The target is a DUF4268 domain-containing protein from Lachnospiraceae.

Target sequence: MTLSIGSSACYISLSQIRKYGHVIVEWYISDDKDLYHKFFDNKDAIETEMGVQLEWNELPEKKASRILVCKDVDFDNKEKWSEQFDWMMDMAMKMKKAFKKYL

Starting nanobody, numbered sequentially along the chain: EVQLVESGGGLVQTGGSLRLSCTASGSISSLIFMGWYRQVPGTQYELVAGITGSGKAYYEDSVKGRFTISRDNAKNTLYLQMNSLKPEDTGMYYCAGAGIKTFKMSWGQGTQVTVSS

Predicted structure:
Amino acid sequence: MTLSIGSSACYISLSQIRKYGHVIVEWYISDDKDLYHKFFDNKDAIETEMGVQLEWNELPEKKASRILVCKDVDFDNKEKWSEQFDWMMDMAMKMKKAFKKYL
Amino acid sequence: EVQLVESGGGLVQTGGSLRLSCTASGSISSLIFMGWYRQVPGTQYELVAGITGSGKAYYEDSVKGRFTISRDNAKNTLYLQMNSLKPEDTGMYYCAGAGIKTFKMSWGQGTQVTVSS
Repeated sequence: MTLSIGSSACYISLSQIRKYGHVIVEWYISDDKDLYHKFFDNKDAIETEMGVQLEWNELPEKKASRILVCKDVDFDNKEKWSEQFDWMMDMAMKMKKAFKKYL
Repeated sequence: EVQLVESGGGLVQTGGSLRLSCTASGSISSLIFMGWYRQVPGTQYELVAGITGSGKAYYEDSVKGRFTISRDNAKNTLYLQMNSLKPEDTGMYYCAGAGIKTFKMSWGQGTQVTVSS
């Protein structure tokens, strides 16, 4: 599931990985290492605004860069699915607000 | 698979209002997410407003206070009330929904909204 942010270079991705038991909220940069480094230079401000630590993956051997947060979840507990998705949406909105300042 | 059909687009003057509707072919209570996306010329699609299975609503900053998303599970319909419209709101508006198991989006065909100055 993808949330566009009004840029052709970036989007937010919401994923679930049942095999590994986690959900992922990710800021995806398709092909712009300079933009990745601009975000990284502001890492502390971004993480402070979001209230979480992020995983920062430049991926110098690939075109894309990926900045994400994940959460361990029990997919067999269907009663938690709505709560888990609300967490993903809340995180995506925070990520959008924090990162758009540096676009 | 859920089929989505939008309606309610049109031409309106600045300051006007429109109400978009999106009717689903199946129950929307099984969807973890429904939303309205728009494509503004020269840009990618962006989420305008979303509503989750719990009923929590999310808005793009540029539409907060002007647009209201809601849904009626009994009518299998998603709504977007758009007030105080601006020329910048002009675009093709798409209804979309995601099932809980795969997060795969189903999309409507789109409805045009044009706001004249």

Every structure and every effect on binding described here comes from computation rather than experiment.

## Mutant 1

Problem: What happens when K101E reverses a charge in the binder's CDR3?

Solution: The mutant ranks about level with the parent sequence, which is retained. Lys101 hydrogen-bonds to target Gln16 through its backbone, and Glu101 does the same, which may explain the tolerance.

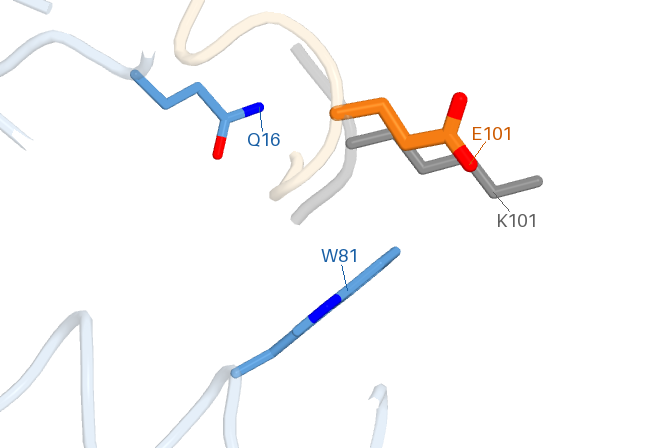
K101E beside target Gln16 and Trp81, with the old side chain gray, the new one orange and target residues blue. The close-ups each come from a single predicted structure, whose polar contacts are dashed; the description keeps to bonds found in a majority of the models.

## Mutant 2

Problem: How do S54R, K56E and Y58F in CDR2 fare together with F103R in CDR3?

Solution: This mutant ranks far lower, and no reliable pose emerges. In the parent sequence, Ser54, Lys56 and Tyr58 engage target Asp86 and Asp90, while Phe103 rests against target Leu14, Ser15, Gln16, Phe85 and Met88. An acid facing Asp90 and a charge in a largely nonpolar site are both plausible liabilities, but neither is tested alone.

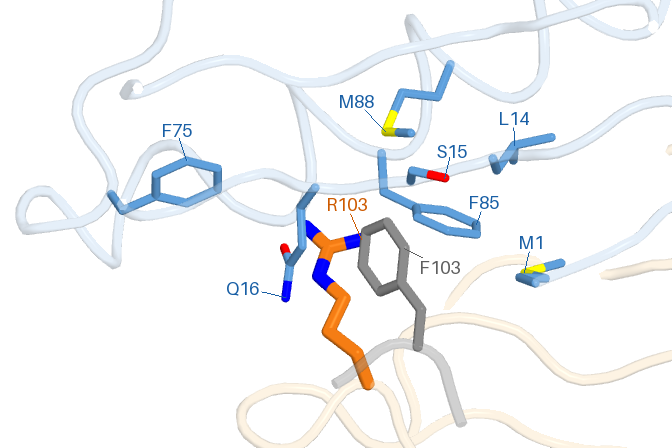
F103R, laid onto the parent's pose, among target Leu14, Ser15, Gln16, Phe85 and Met88.

## Mutant 3

Problem: Does the methyl group that S54T adds to CDR2 matter?

Solution: The ranking hardly moves, so Ser54 stays. Thr54 preserves the hydrogen bond to target Asp86, and its added packing against target Ser82 and Asp86 brings no evident advantage.

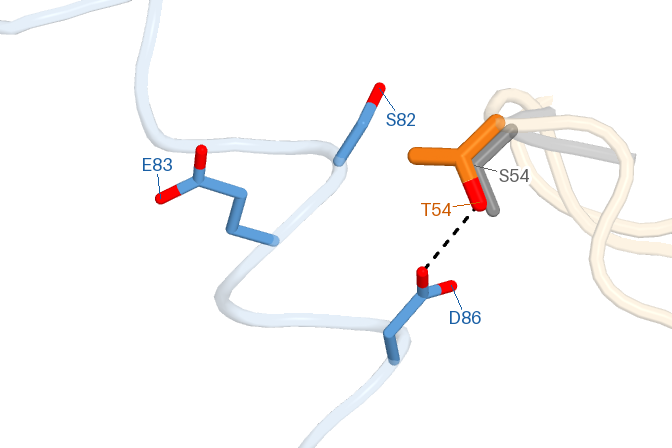
S54T near target Ser82, Glu83 and Asp86.

## Mutant 4

Problem: What follows when K56Y trades a CDR2 charge for an aromatic ring?

Solution: The mutant greatly underperforms in silico. Lys56 forms a salt bridge with target Asp90, whereas Tyr56 only grazes target Asp86. The ring apparently cannot replace the charge pairing.

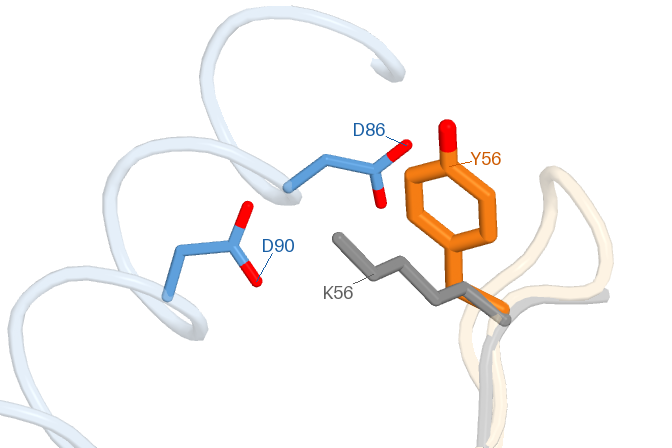
K56Y with target Asp86 and Asp90.

## Mutant 5

Problem: How does a larger polar side chain, introduced by S54H, suit CDR2?

Solution: It ranks lower than the parent sequence. His54 contacts and hydrogen-bonds to target Ser82, but gives up serine's bond to target Asp86. The acid seems to be the more valuable partner.

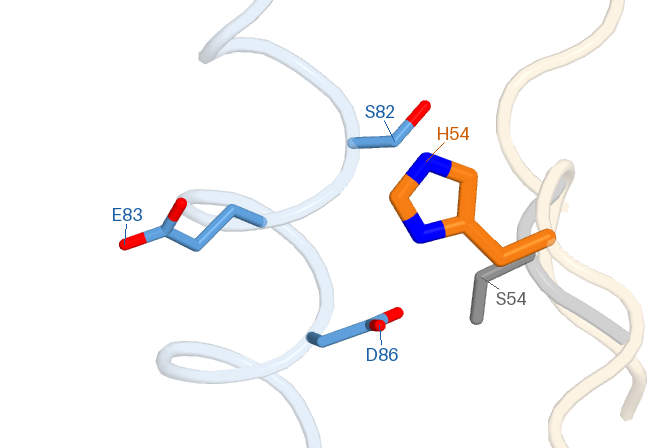
S54H beside target Ser82, Glu83 and Asp86.

## Mutant 6

Problem: What is the effect of shortening a CDR3 side chain with M105A?

Solution: The mutant underperforms in silico. Met105 lies against target Met1, while Ala105 makes no lasting contact. Binder Ile32 gains packing against target Trp81, apparently too little to compensate.

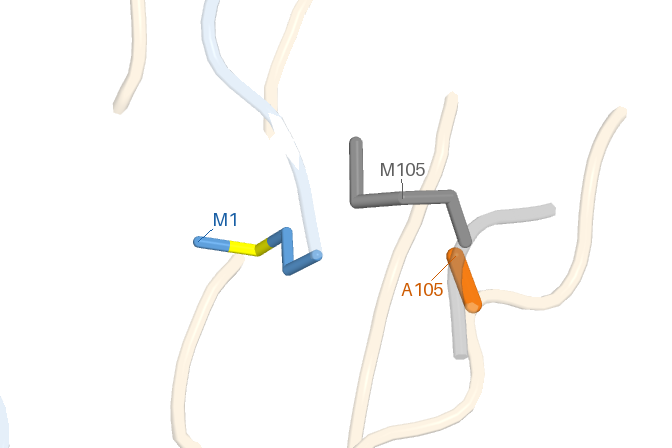
M105A next to target Met1.

## Mutant 7

Problem: T52R places a positive CDR2 residue near the target's acids. Where does it rank?

Solution: It ranks far lower. Thr52 both touches target Phe85 and hydrogen-bonds to target Asp86, suggesting a snug site. Arginine may be too long for it, though the modelled complex is too uncertain to show this.

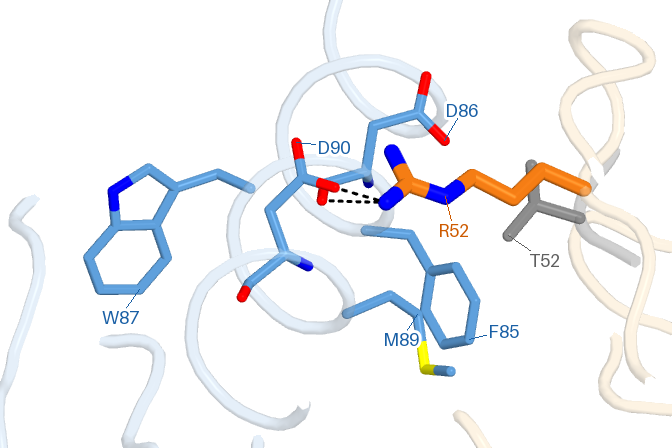
T52R among target Phe85, Asp86, Met89 and Asp90.

## Mutant 8

Problem: What about the slimmer cation supplied by T52K?

Solution: This mutant also underperforms heavily in silico and cannot be placed reliably. With both long cations, the likely cost is losing threonine's compact fit against target Phe85 and Asp86.

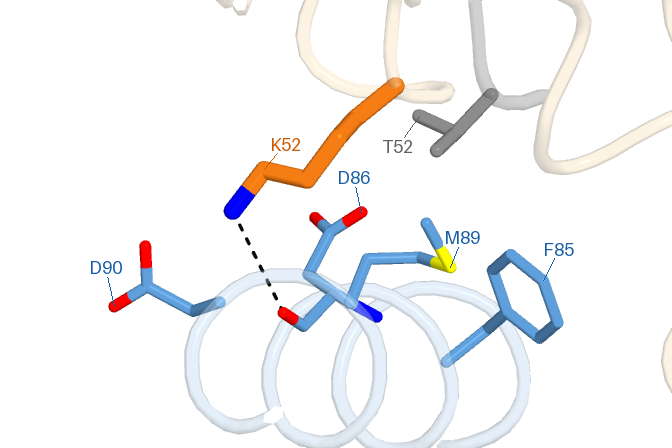
T52K with target Phe85, Asp86, Met89 and Asp90.

## Mutant 9

Problem: What comes of combining S54K in CDR2 with I100Y, K101N and F103H in CDR3?

Solution: The combination ranks far lower and has no dependable pose. It replaces Ser54's hydroxyl near target Asp86, Ile100 against target Trp81, and Phe103 against target Phe85 and Met88. More polar side chains may suit those nonpolar surfaces poorly, but the effects cannot be separated.

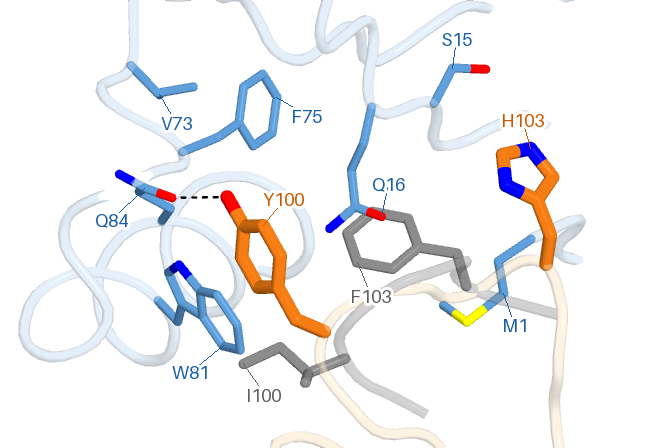
F103H and I100Y near target Ser15, Gln16, Phe75 and Trp81.

## Mutant 10

Problem: How does the binder respond to T52F and S54A in CDR2, plus I100V and T102S in CDR3?

Solution: It underperforms by a wide margin in silico, leaving its placement unresolved. Phe52 and Ala54 lack the hydroxyls that bond to target Asp86, which is one plausible cause. Trimming Ile100, or Thr102 with its glancing contact to target Gln16, could also contribute.

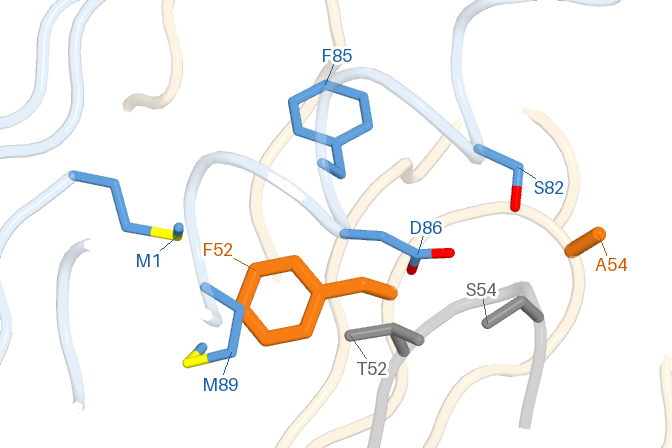
T52F and S54A beside target Ser82, Phe85, Asp86 and Met89.

## Mutant 11

Problem: What does S54K do on its own?

Solution: The mutant ranks lower. Lys54 settles against target Ser82, losing the hydrogen bond to target Asp86 without forming a salt bridge. As with histidine, leaving that acid is the probable cost.

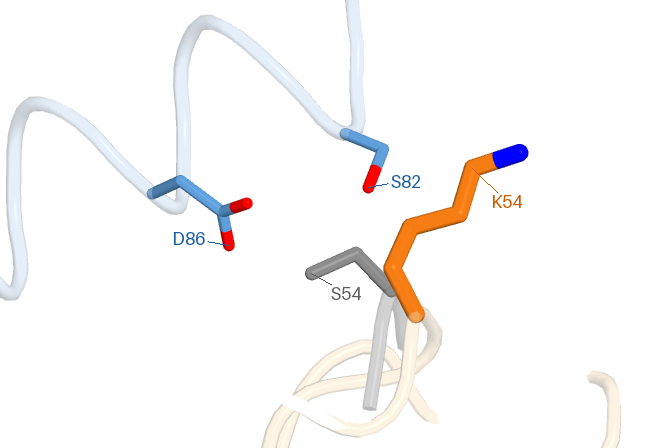
S54K with target Ser82 and Asp86.

## Mutant 12

Problem: Y58R exchanges a CDR2 ring for a positive charge. How do the two compare?

Solution: Arginine ranks far lower. Tyr58 hydrogen-bonds to the target's Asp86 backbone and to Asp90, and lies across target Met89, Asp90 and Met93. Arg58 keeps the backbone bond and the Met89 contact and forms salt bridges with both acids, but loses Met93. Aromatic coverage of this helix seems to matter more than extra charge pairs.

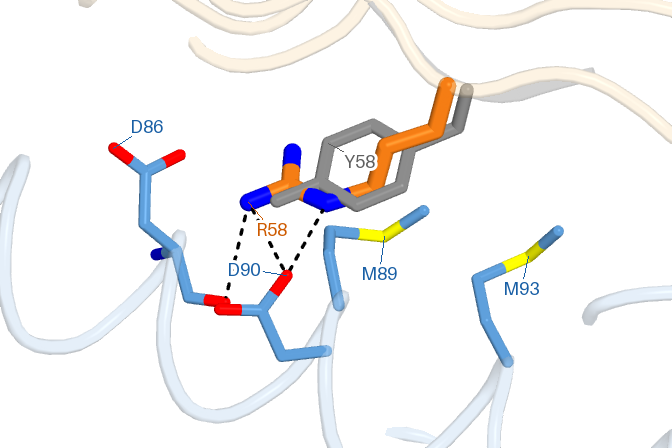
Y58R against target Asp86, Met89, Asp90 and Met93.

## Mutant 13

Problem: What happens when A98L enlarges a nonpolar side chain in CDR3?

Solution: The mutant outperforms in silico and becomes the parent sequence. Ala98 has no consistent target contact, whereas Leu98 reaches target Phe85, probably filling spare room beside the ring. That appears to outweigh two losses: binder Lys101's backbone bond to target Gln16 and binder Phe103's contact with target Met88.

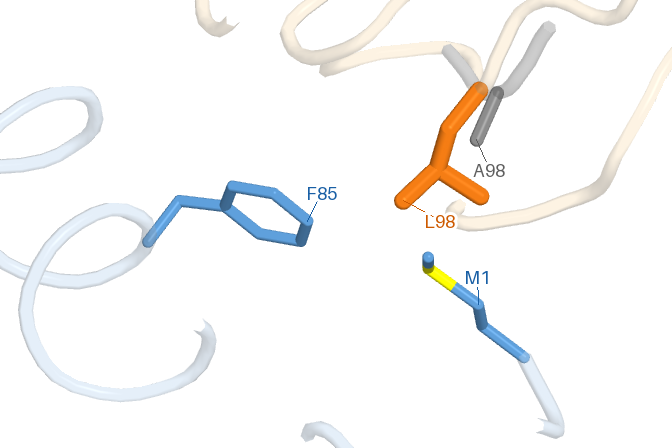
A98L near target Met1 and Phe85.

## Mutant 14

Problem: Where do A57I and Y58F in CDR2, with L98A and K104R in CDR3, leave the design?

Solution: It ranks far lower than the new parent sequence. Phe58 keeps tyrosine's packing but loses the hydrogen bonds to target Asp86 and Asp90, and Ala98 no longer reaches target Phe85. Binder positions 57 and 104 make no stable contact before or after, so Y58F and L98A are the likelier causes.

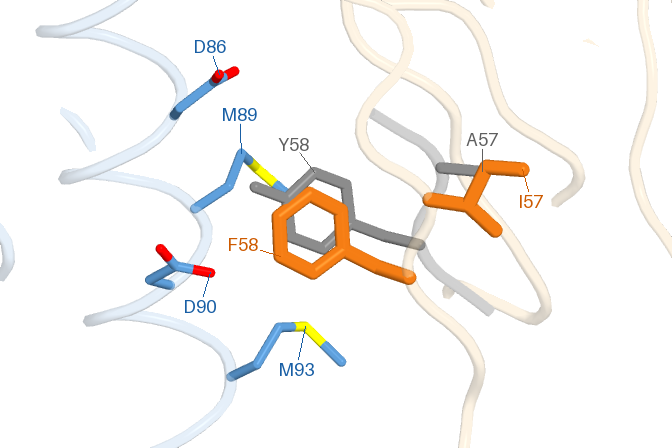
Y58F and A57I with target Asp86, Met89, Asp90 and Met93.

## Mutant 15

Problem: How does K101E fare with Leu98 in place?

Solution: It ranks about the same, and the parent sequence is unchanged. Both Lys101 and Glu101 lean on target Trp81. The glutamate adds a salt bridge to target Lys78, and the contacts do not explain why this brings no gain.

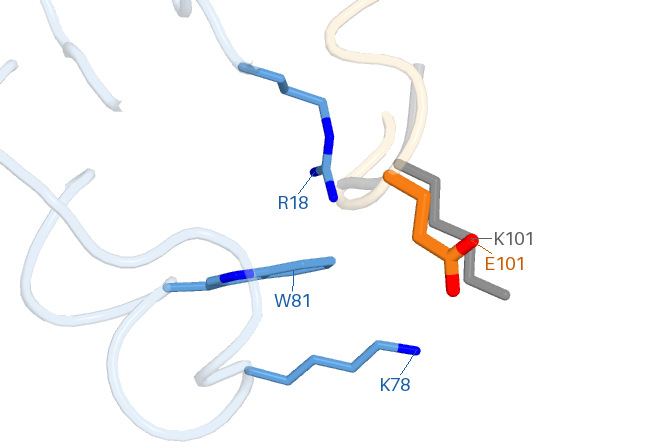
K101E among target Arg18, Lys78 and Trp81.

## Mutant 16

Problem: What results from G53S and A57T in CDR2, together with I100M and K101E in CDR3?

Solution: The mutant ranks higher, and all four substitutions enter the parent sequence. Ser53 hydrogen-bonds to target Ser82, which glycine only brushes. Met100 keeps isoleucine's contact with target Trp81, extends to target Phe85 and makes a backbone hydrogen bond to target Gln16. Binder position 57 still lacks a steady partner, and Glu101 rests on Trp81 without the salt bridge.

Elsewhere, binder Phe103 regains target Met88, while binder Tyr58 loses its bond to the target's Asp86 backbone. Ser53 and Met100 are plausible contributors, but neither is isolated.

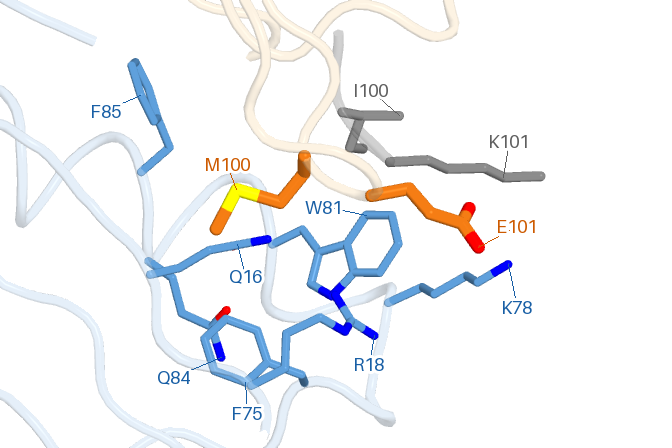
I100M and K101E beside target Gln16, Lys78, Trp81 and Phe85.

## Mutant 17

Problem: How do S54T and Y58M in CDR2 combine with L98I and M100V in CDR3?

Solution: Together they underperform severely in silico, with no trustworthy pose. S54T alone is neutral in the starting design, so suspicion falls on the others. Met58 lacks the ring and hydroxyl that meet target Met89, Met93 and Asp90, and the β-branched Ile98 and Val100 may reach target Phe85 less well.

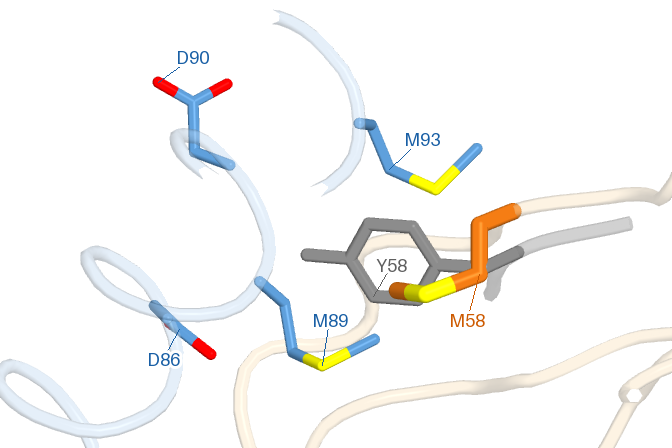
Y58M near target Asp86, Met89, Asp90 and Met93.

## Mutant 18

Problem: What do I32V and F33L in CDR1 do alongside K56N and Y58F in CDR2?

Solution: The mutant ranks far lower and is set aside. Val32 loses target Ser82 and Leu33 loses target Met89, though both still touch target Phe85. Asn56 and Phe58 give up the salt bridge and hydrogen bond to target Asp90. Thinner packing and lost polar contacts may both contribute.

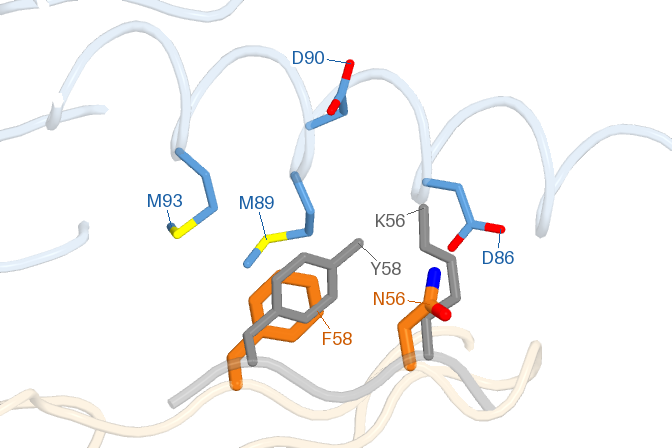
Y58F and K56N with target Asp86, Met89, Asp90 and Met93.

## What the predictions favor

The best design is mutant 16, which carries G53S, A57T, A98L, I100M and K101E and ranks far higher than the starting nanobody.

Final sequence: EVQLVESGGGLVQTGGSLRLSCTASGSISSLIFMGWYRQVPGTQYELVAGITSSGKTYYEDSVKGRFTISRDNAKNTLYLQMNSLKPEDTGMYYCAGLGMETFKMSWGQGTQVTVSS

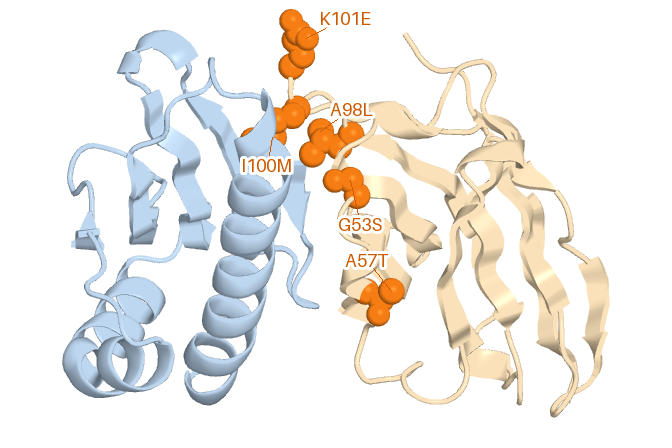
The final complex, with the target pale blue, the binder pale orange and side chains that differ from the start as orange spheres.

The predictions favor nonpolar packing around target Phe85, supplied by binder Ile32, Phe33, Leu98, Met100 and Phe103. Among these, leucine at 98 has the clearest support, since it improves the ranking by itself. Nearby, binder position 105 prefers methionine, which reaches target Met1, to alanine.

Along the target's acidic helix face, they favor a compact threonine at binder position 52 and serine or threonine at 54, both bonding to target Asp86. Target Asp90 is best served by binder Lys56 and Tyr58, whose ring also covers target Met89 and Met93. Binder position 101 accepts either lysine or glutamate.

The predictions argue against long cations at binder position 52, bulky residues at 54, and the loss of Lys56 or Tyr58. Adding positive charge near the target's acids lowers the ranking at 52, 54 and 58 alike, so this surface appears to want well-fitted hydroxyls, one well-placed lysine and close hydrophobic packing.